# Antibody mutations at the surface of a DUF951 protein

The target was a bacterial DUF951 domain-containing protein.

Target sequence: MIEISAPIYLGDVVEMRKPHPCGGKQWEVVRVGADIGLVCLTCGRRVLLPRRNFARGVKKFIRRGTPPPAEQQIF

Starting antibody Fv, with each chain numbered sequentially: VH: QVQLQESGPGLVKPSQTLSLTCSFSGFSNPVIPLYAGWIRQPSGKGLEWLAHILGGGYARYNPSLKSRLTISKDTSKNQVSLKITSVTAADTAVYFCARLSPDTTSFDSWGQGTLVTVSS VL: DIQMTQSTSSLSASVGDRVTITCRASQSVRNELNWYQQKPGKAVKLLIYWASSLQSGVPSRFSGSGSGTDYTLTISSLQQEDFATYFCQQGYGMPLTFGQGTKLEIK

Structure prediction before any mutation:
Amino acid sequence: MIEISAPIYLGDVVEMRKPHPCGGKQWEVVRVGADIGLVCLTCGRRVLLPRRNFARGVKKFIRRGTPPPAEQQIF
Amino acid sequence: QVQLQESGPGLVKPSQTLSLTCSFSGFSNPVIPLYAGWIRQPSGKGLEWLAHILGGGYARYNPSLKSRLTISKDTSKNQVSLKITSVTAADTAVYFCARLSPDTTSFDSWGQGTLVTVSS
Amino acid sequence: DIQMTQSTSSLSASVGDRVTITCRASQSVRNELNWYQQKPGKAVKLLIYWASSLQSGVPSRFSGSGSGTDYTLTISSLQQEDFATYFCQQGYGMPLTFGQGTKLEIK
Repeated sequence: MIEISAPIYLGDVVEMRKPHPCGGKQWEVVRVGADIGLVCLTCGRRVLLPRRNFARGVKKFIRRGTPPPAEQQIF
Repeated sequence: QVQLQESGPGLVKPSQTLSLTCSFSGFSNPVIPLYAGWIRQPSGKGLEWLAHILGGGYARYNPSLKSRLTISKDTSKNQVSLKITSVTAADTAVYFCARLSPDTTSFDSWGQGTLVTVSS
Repeated sequence: DIQMTQSTSSLSASVGDRVTITCRASQSVRNELNWYQQKPGKAVKLLIYWASSLQSGVPSRFSGSGSGTDYTLTISSLQQEDFATYFCQQGYGMPLTFGQGTKLEIK
């Protein structure tokens, strides 16, 4: 799991501790807000998780996306 | 507004490989991941999704074209490319690139399309 | 594969008319249904995403509704610039699929 306050960026690729029913474990972050939008990289299904549930479920970051500019708020 | 422009050969002979490039411009924030897809339309017919690519480079393909398709991107050039191998007359169509909105699985900006004709 | 059917291929209407275009999926697409407008010589334009959400910059006379397998696009008061071909597309399952299109013509 990761800290609930950990930065999460669009394009992040994560391994989740629990596989998707299709068997896939890797997901790309496609929405960052109060909820985290994820696309399963095996089957393409989207899920939306509360930020806390996402943080609990992340095993590790596989690849980091691009952070927003420091002087600009995107959220 | 993001703008997309297709570039392609116009005419391709049967059995050859069709190569298409999509150039993206007009970004307000160049750090946003590049999400894109390809859709084609034979003359007087409907739209057929071919492939799309996610921000991390993972691709999805229409199984009706089996392994003939390859989608790739060059983020440094803001380009997405599609190759179709072993083309036949059935591949004659207008080819569109479009920006994928992966959150909604919709295509929210499209190029004007490029005609590709497969003929001897 | 999820087939998308637009049973009407061509529809004639007059400026000011209320127009409804229908789209049926071969299985539930759970509101992951998008609508597009295509005019000759112009880029295809997204109108509606997720069945009923209006895309930014699209006039409010366009609306979408439906659920499960049955979806509609409505133009509340047809304008001259609305004569075009309209496509639905499902984003629920792979492969992504489009309806065959409905051409809206001047009566």

Every structure and every effect on binding described here was computed, not measured.

## The heavy-chain CDRs and their surroundings

Step 1, heavy G56→Q, was predicted to bind more tightly and became the running best. Glycine in CDR-H2 had offered only backbone hydrogen bonds to target E28 and R63. Glutamine still bonded to both, lay against target V13 and R63, and added hydrogen bonds to the backbone of target G11 and R64. Its neutral amide, both donor and acceptor, probably suited these polar groups.

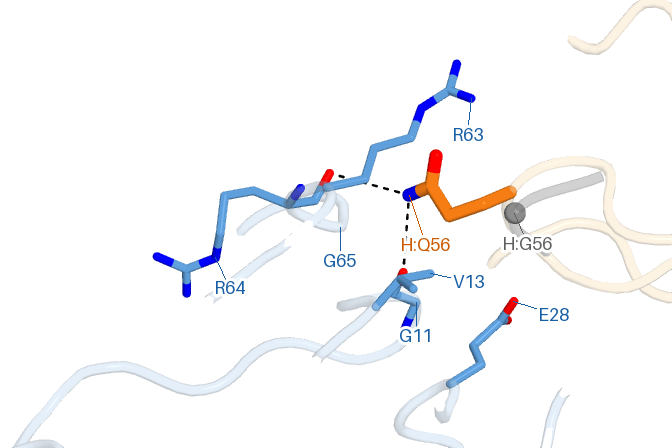
Heavy G56→Q, with the old side chain gray, the new one orange and target residues, including G11, V13, E28, R63 and R64, blue. Throughout, dashed lines are the polar contacts of just the one model drawn; a bond that most other predictions lack is treated as absent in the text.

Step 2, heavy Q56→E + heavy R60→L, was predicted to bind far more weakly. No reliable pose emerged to explain this. Glutamate may have been repelled by target E28, while leucine could not reproduce the arginine's hydrogen bonds to the backbone of target C40 and L41.

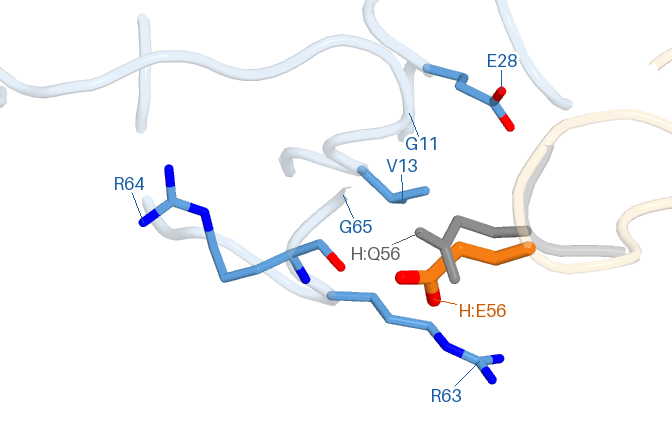
Heavy Q56→E, laid onto the earlier pose, near target G11, E28 and R63.

In step 3, heavy D103→I was expected to hurt binding. This CDR-H3 aspartate had rested against target R31 and bonded through its backbone to target R46. Isoleucine instead touched target G37, R46 and L48, and the pose shifted. Hydrophobic contact was apparently a poor trade for an acid between two arginines.

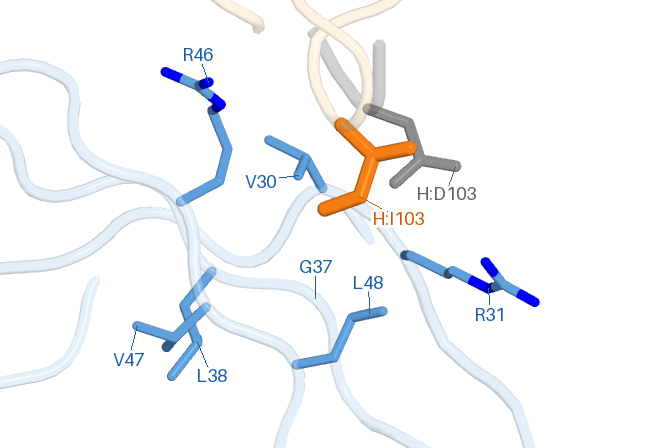
Heavy D103→I among target R31, G37, R46 and L48.

With heavy S101→N in step 4, the design was predicted to bind better, and the mutation was kept. Neither residue made lasting contact with the target. Nearby, heavy D103 gained a salt bridge to target R46, and heavy R60 traded contacts with target C40 and L41 for T42 and C43. The benefit was presumably indirect, perhaps through the shape of CDR-H3.

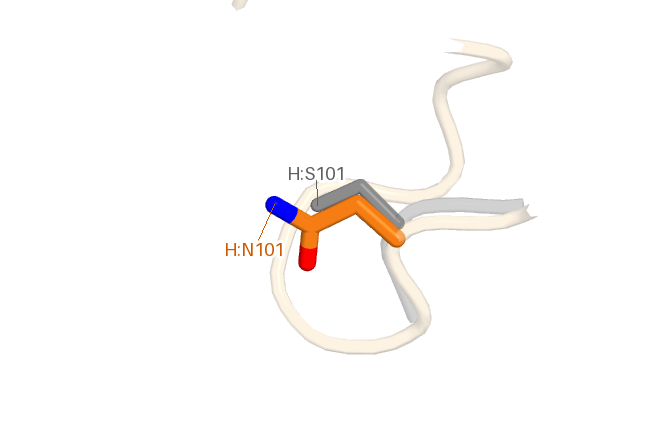
Heavy S101→N, with no target residue close enough to draw.

Step 5 paired heavy Y35→M + light G93→N and was predicted to bind much worse. The complex could not be modelled with confidence. Methionine lacked the hydroxyl through which the CDR-H1 tyrosine had bonded to target E28. The glycine had made no steady contact, but replacing it could have strained CDR-L3, so either mutation might have been responsible.

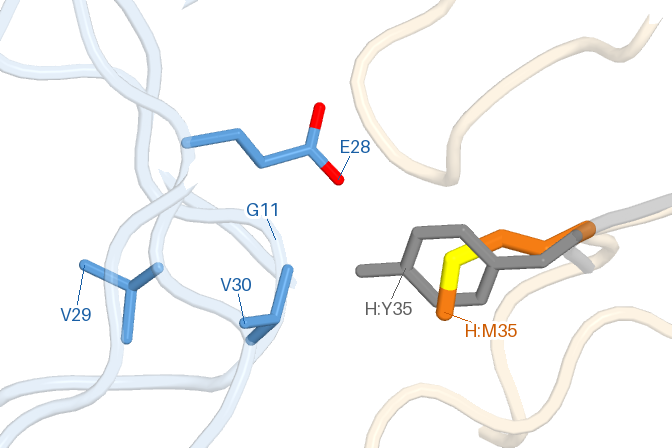
Heavy Y35→M, overlaid on the earlier pose, beside target E28, V29 and V30.

Heavy Y58→L, in step 6, was expected to hurt binding greatly. Tyrosine in CDR-H2 had both leaned on target L41 and hydrogen-bonded to its backbone, whereas leucine kept only the packing. Heavy D103 also lost its salt bridge to target R46. A smaller, branched side chain seemed a poor substitute for the broad ring.

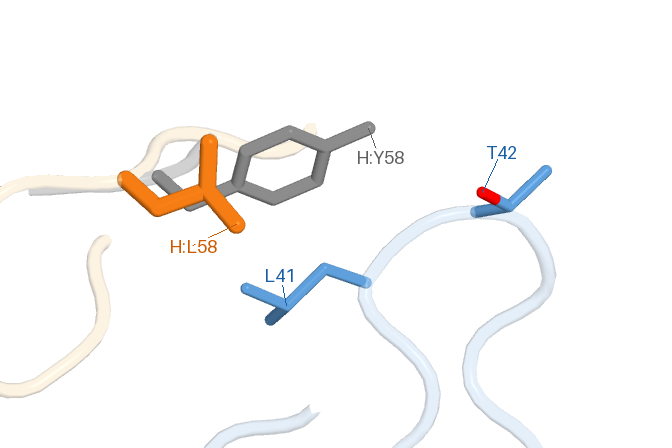
Heavy Y58→L next to target L41 and T42.

Step 7, heavy Q56→E + heavy D103→S, was predicted to bind far worse, and it gave no dependable pose. Serine removed the charge that had by then paired with target R31 and R46. Glutamate removed the amide's hydrogen-bond donor and put an acid near target E28. This echoed step 2, though neither step isolated the glutamate.

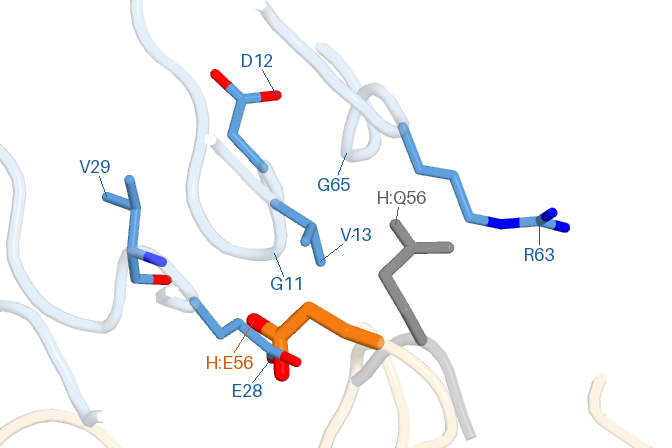
Heavy Q56→E, placed on the earlier pose, with target G11, D12, E28 and R63.

In step 8, heavy Y58→I + heavy D103→Y was predicted to bind much more weakly. Isoleucine still touched target L41 but lost the hydrogen bond. The new tyrosine spread over target V30, R31, G37 and L48 and hydrogen-bonded to R31, yet both of the aspartate's salt bridges were gone. The added packing apparently could not offset losing the ring, the charge, or both.

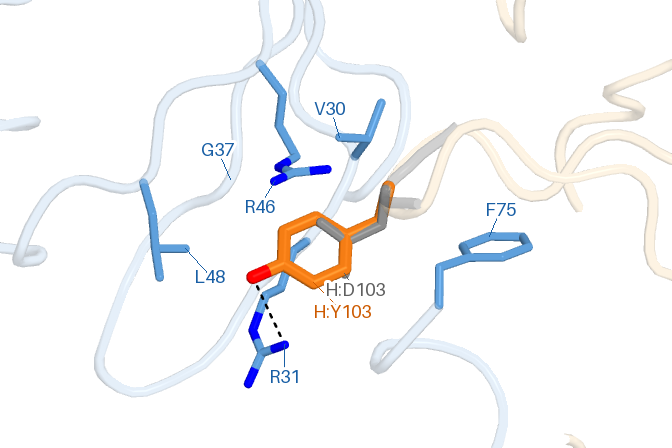
Heavy D103→Y among target V30, R31, G37, R46 and L48.

## The light-chain edge, CDR-H1 and CDR-H3

Step 9, light W50→N, left predicted binding about the same and was not kept. The CDR-L2 tryptophan had only grazed target R31 and R46, and asparagine just brushed R46. Light E32 and light Y92 gained contacts while heavy D103 lost its salt bridge to target R46, suggesting that this bridge alone had not decided steps 4 and 6.

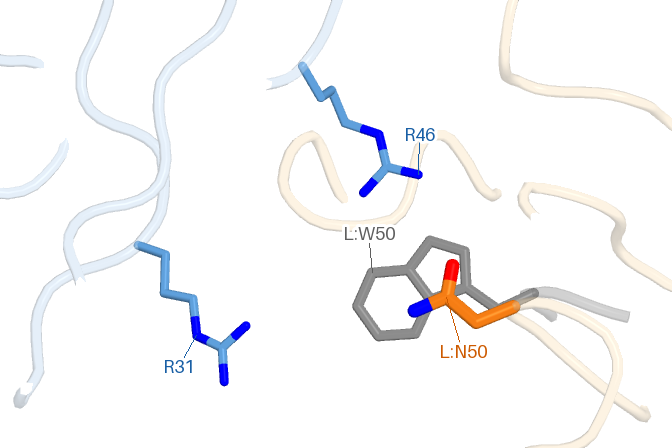
Light W50→N near target R31 and R46.

Step 10, heavy P33→L + heavy D108→Y, was expected to help binding, and both mutations entered the running best. Proline had touched only target L10, whereas leucine also reached G11 and T66. Tyrosine met target F75, where aspartate had found no steady partner. The new hydrophobic contacts plausibly outweighed those that heavy V31 lost with target T66 and P69, but the credit could not be divided.

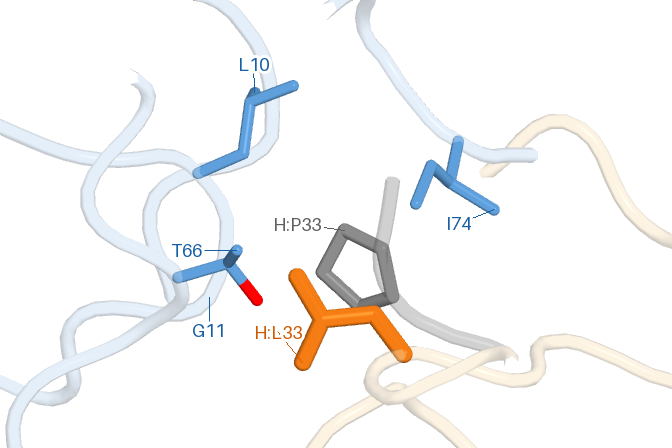
Heavy P33→L beside target L10, G11, T66 and I74.

With heavy L33→I + light E32→V in step 11, the design was predicted to bind far more weakly. Its pose was too uncertain to interpret. Isoleucine, branching nearer the backbone, may have fitted poorly against target L10, G11 and T66, and valine removed a negative charge near target R46.

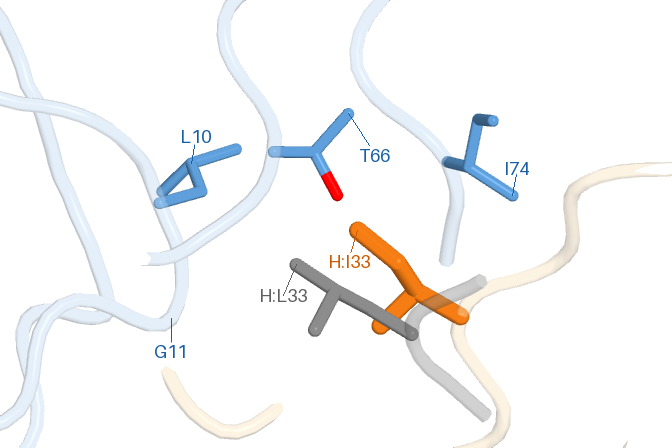
Heavy L33→I, superimposed on the earlier pose, by target L10, G11 and T66.

Step 12 made light E32→R alone, which was expected to hurt binding severely. Again the modelling settled on no trustworthy pose. The CDR-L1 glutamate had been only marginally in contact with target R46, but electrostatic forces reach beyond direct contact, and repulsion from target R45 and R46 was a likely cause.

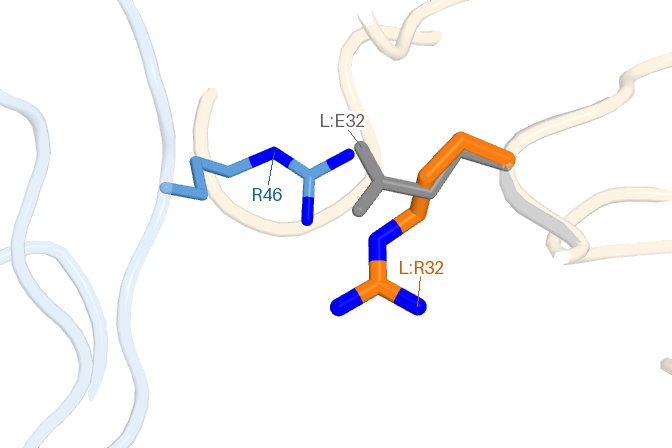
Light E32→R, laid onto the earlier pose, near target R46.

Step 13, heavy P102→M + heavy Y108→F, was predicted to bind much worse. Methionine kept the proline's contact with target V30 and added V39, but both mutated positions lost touch with target F75. The rigidity of proline or the hydroxyl of tyrosine may have helped to position CDR-H3.

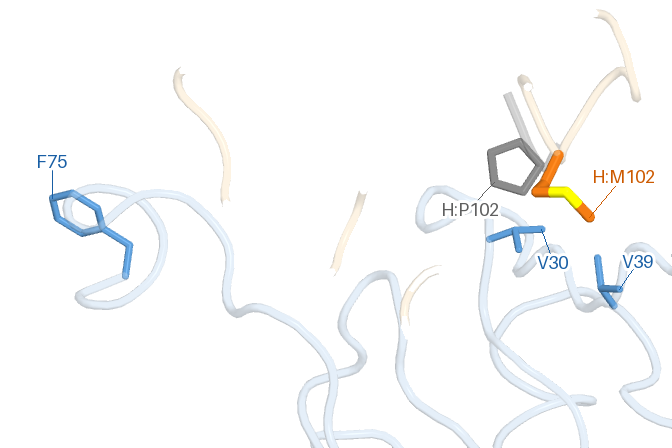
Heavy P102→M with target V30, V39 and F75.

## CDR-H2 and CDR-L3

In step 14, heavy Y58→F was predicted to bind about equally well, and the running best stayed unchanged. By then the tyrosine only packed against target L41, as did phenylalanine. Set beside the leucine of step 6, this suggested that the aromatic ring mattered more than the hydroxyl.

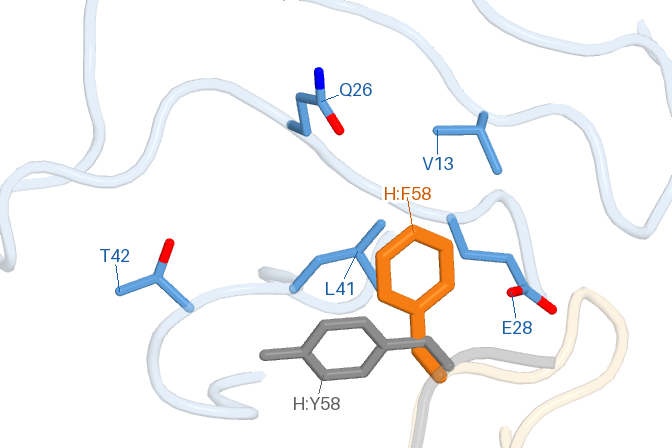
Heavy Y58→F near target V13, Q26, L41 and T42.

Heavy R60→S, in step 15, made little difference to predicted binding and was not carried forward. Arginine had bonded to the backbone of target T42 and touched C43 and G44. Serine kept none of this, although heavy Y58 picked up target V13. The arginine thus seemed dispensable, which pointed toward the glutamate as the larger problem in step 2.

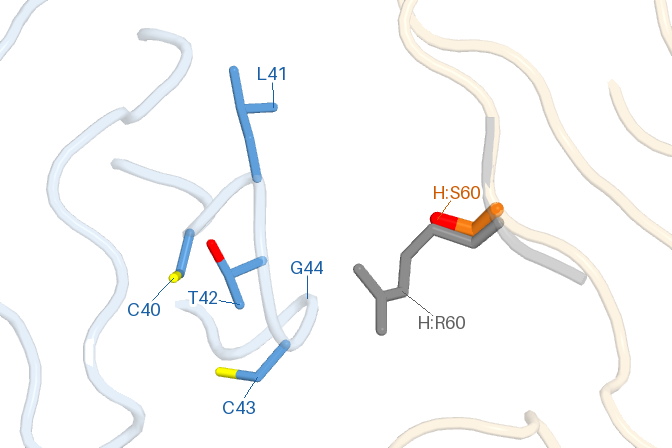
Heavy R60→S alongside target C40 through G44.

Step 16, heavy G55→I + light Y92→R, was predicted to bind far more weakly. Isoleucine preserved the backbone bond to target E28 and reached target L10 and G11, while heavy L33 lost its contact with the latter. In CDR-L3, arginine gave up the tyrosine's hydrogen bonds to target R45 and placed a like charge beside it. Crowding and repulsion were both plausible causes.

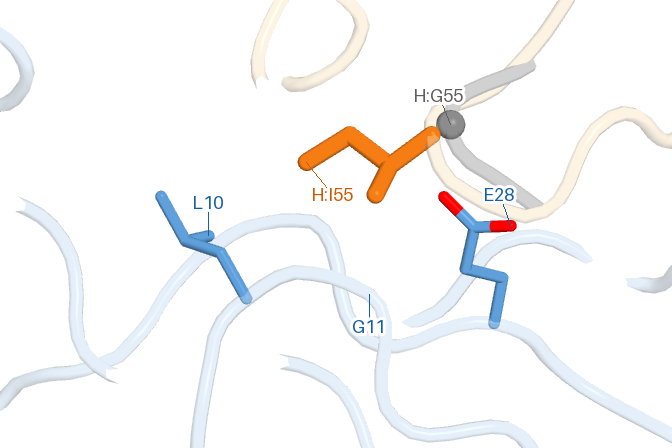
Heavy G55→I beside target L10, G11 and E28.

Step 17, heavy Y58→W + heavy R60→F, was predicted to bind more tightly and became the running best. Tryptophan kept a ring against target L41. Phenylalanine gave up the arginine's contacts with target T42 and C43, retained G44 and added L41. The two rings probably covered that leucine more fully, though neither mutation was tested alone.

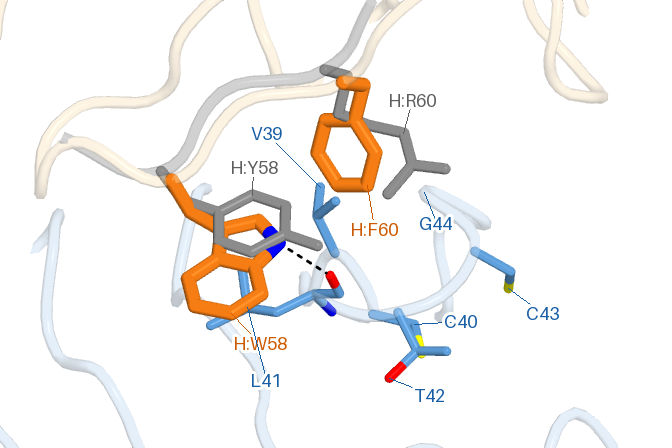
Heavy Y58→W + heavy R60→F alongside target V39 through G44.

## What the target favored

The best design overall came from step 17 and was predicted, in a confident pose, to bind far more tightly than the start. It carried heavy P33→L + G56→Q + Y58→W + R60→F + S101→N + D108→Y, with the light chain unchanged.

Final sequence: VH: QVQLQESGPGLVKPSQTLSLTCSFSGFSNPVILLYAGWIRQPSGKGLEWLAHILGQGWAFYNPSLKSRLTISKDTSKNQVSLKITSVTAADTAVYFCARLNPDTTSFYSWGQGTLVTVSS VL: DIQMTQSTSSLSASVGDRVTITCRASQSVRNELNWYQQKPGKAVKLLIYWASSLQSGVPSRFSGSGSGTDYTLTISSLQQEDFATYFCQQGYGMPLTFGQGTKLEIK

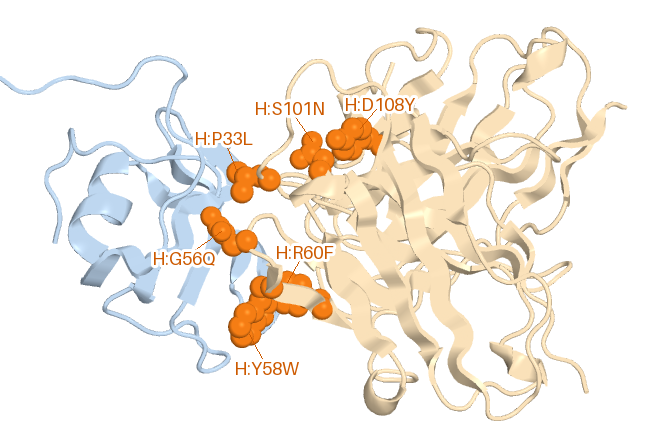
The final complex, with the target pale blue, the binder pale orange and side chains that differ from the start as orange spheres.

Around target E28 and R63, the predictions favored neutral hydrogen-bonding partners: heavy Q56, supported by heavy Y35 and the backbone of heavy G55. Over target L41 they favored aromatic rings, most clearly at heavy 58, with heavy F60 alongside. Heavy L33, L54 and P102 supplied nonpolar contact with target L10, V39 and V30, respectively. Near target R31, R45 and R46, the preference was for acids at heavy 103 and light 32, with light Y92 bonding to target R45. Heavy N101 and Y108 were retained without steady contacts in the final model.

The predictions argued most directly against leucine at heavy 58, isoleucine at heavy 103 and a positive charge at light 32. On the weaker evidence of paired mutations, they also argued against an acid at heavy 56, bulk at heavy 55, arginine at light 92, and giving up heavy Y35 or P102.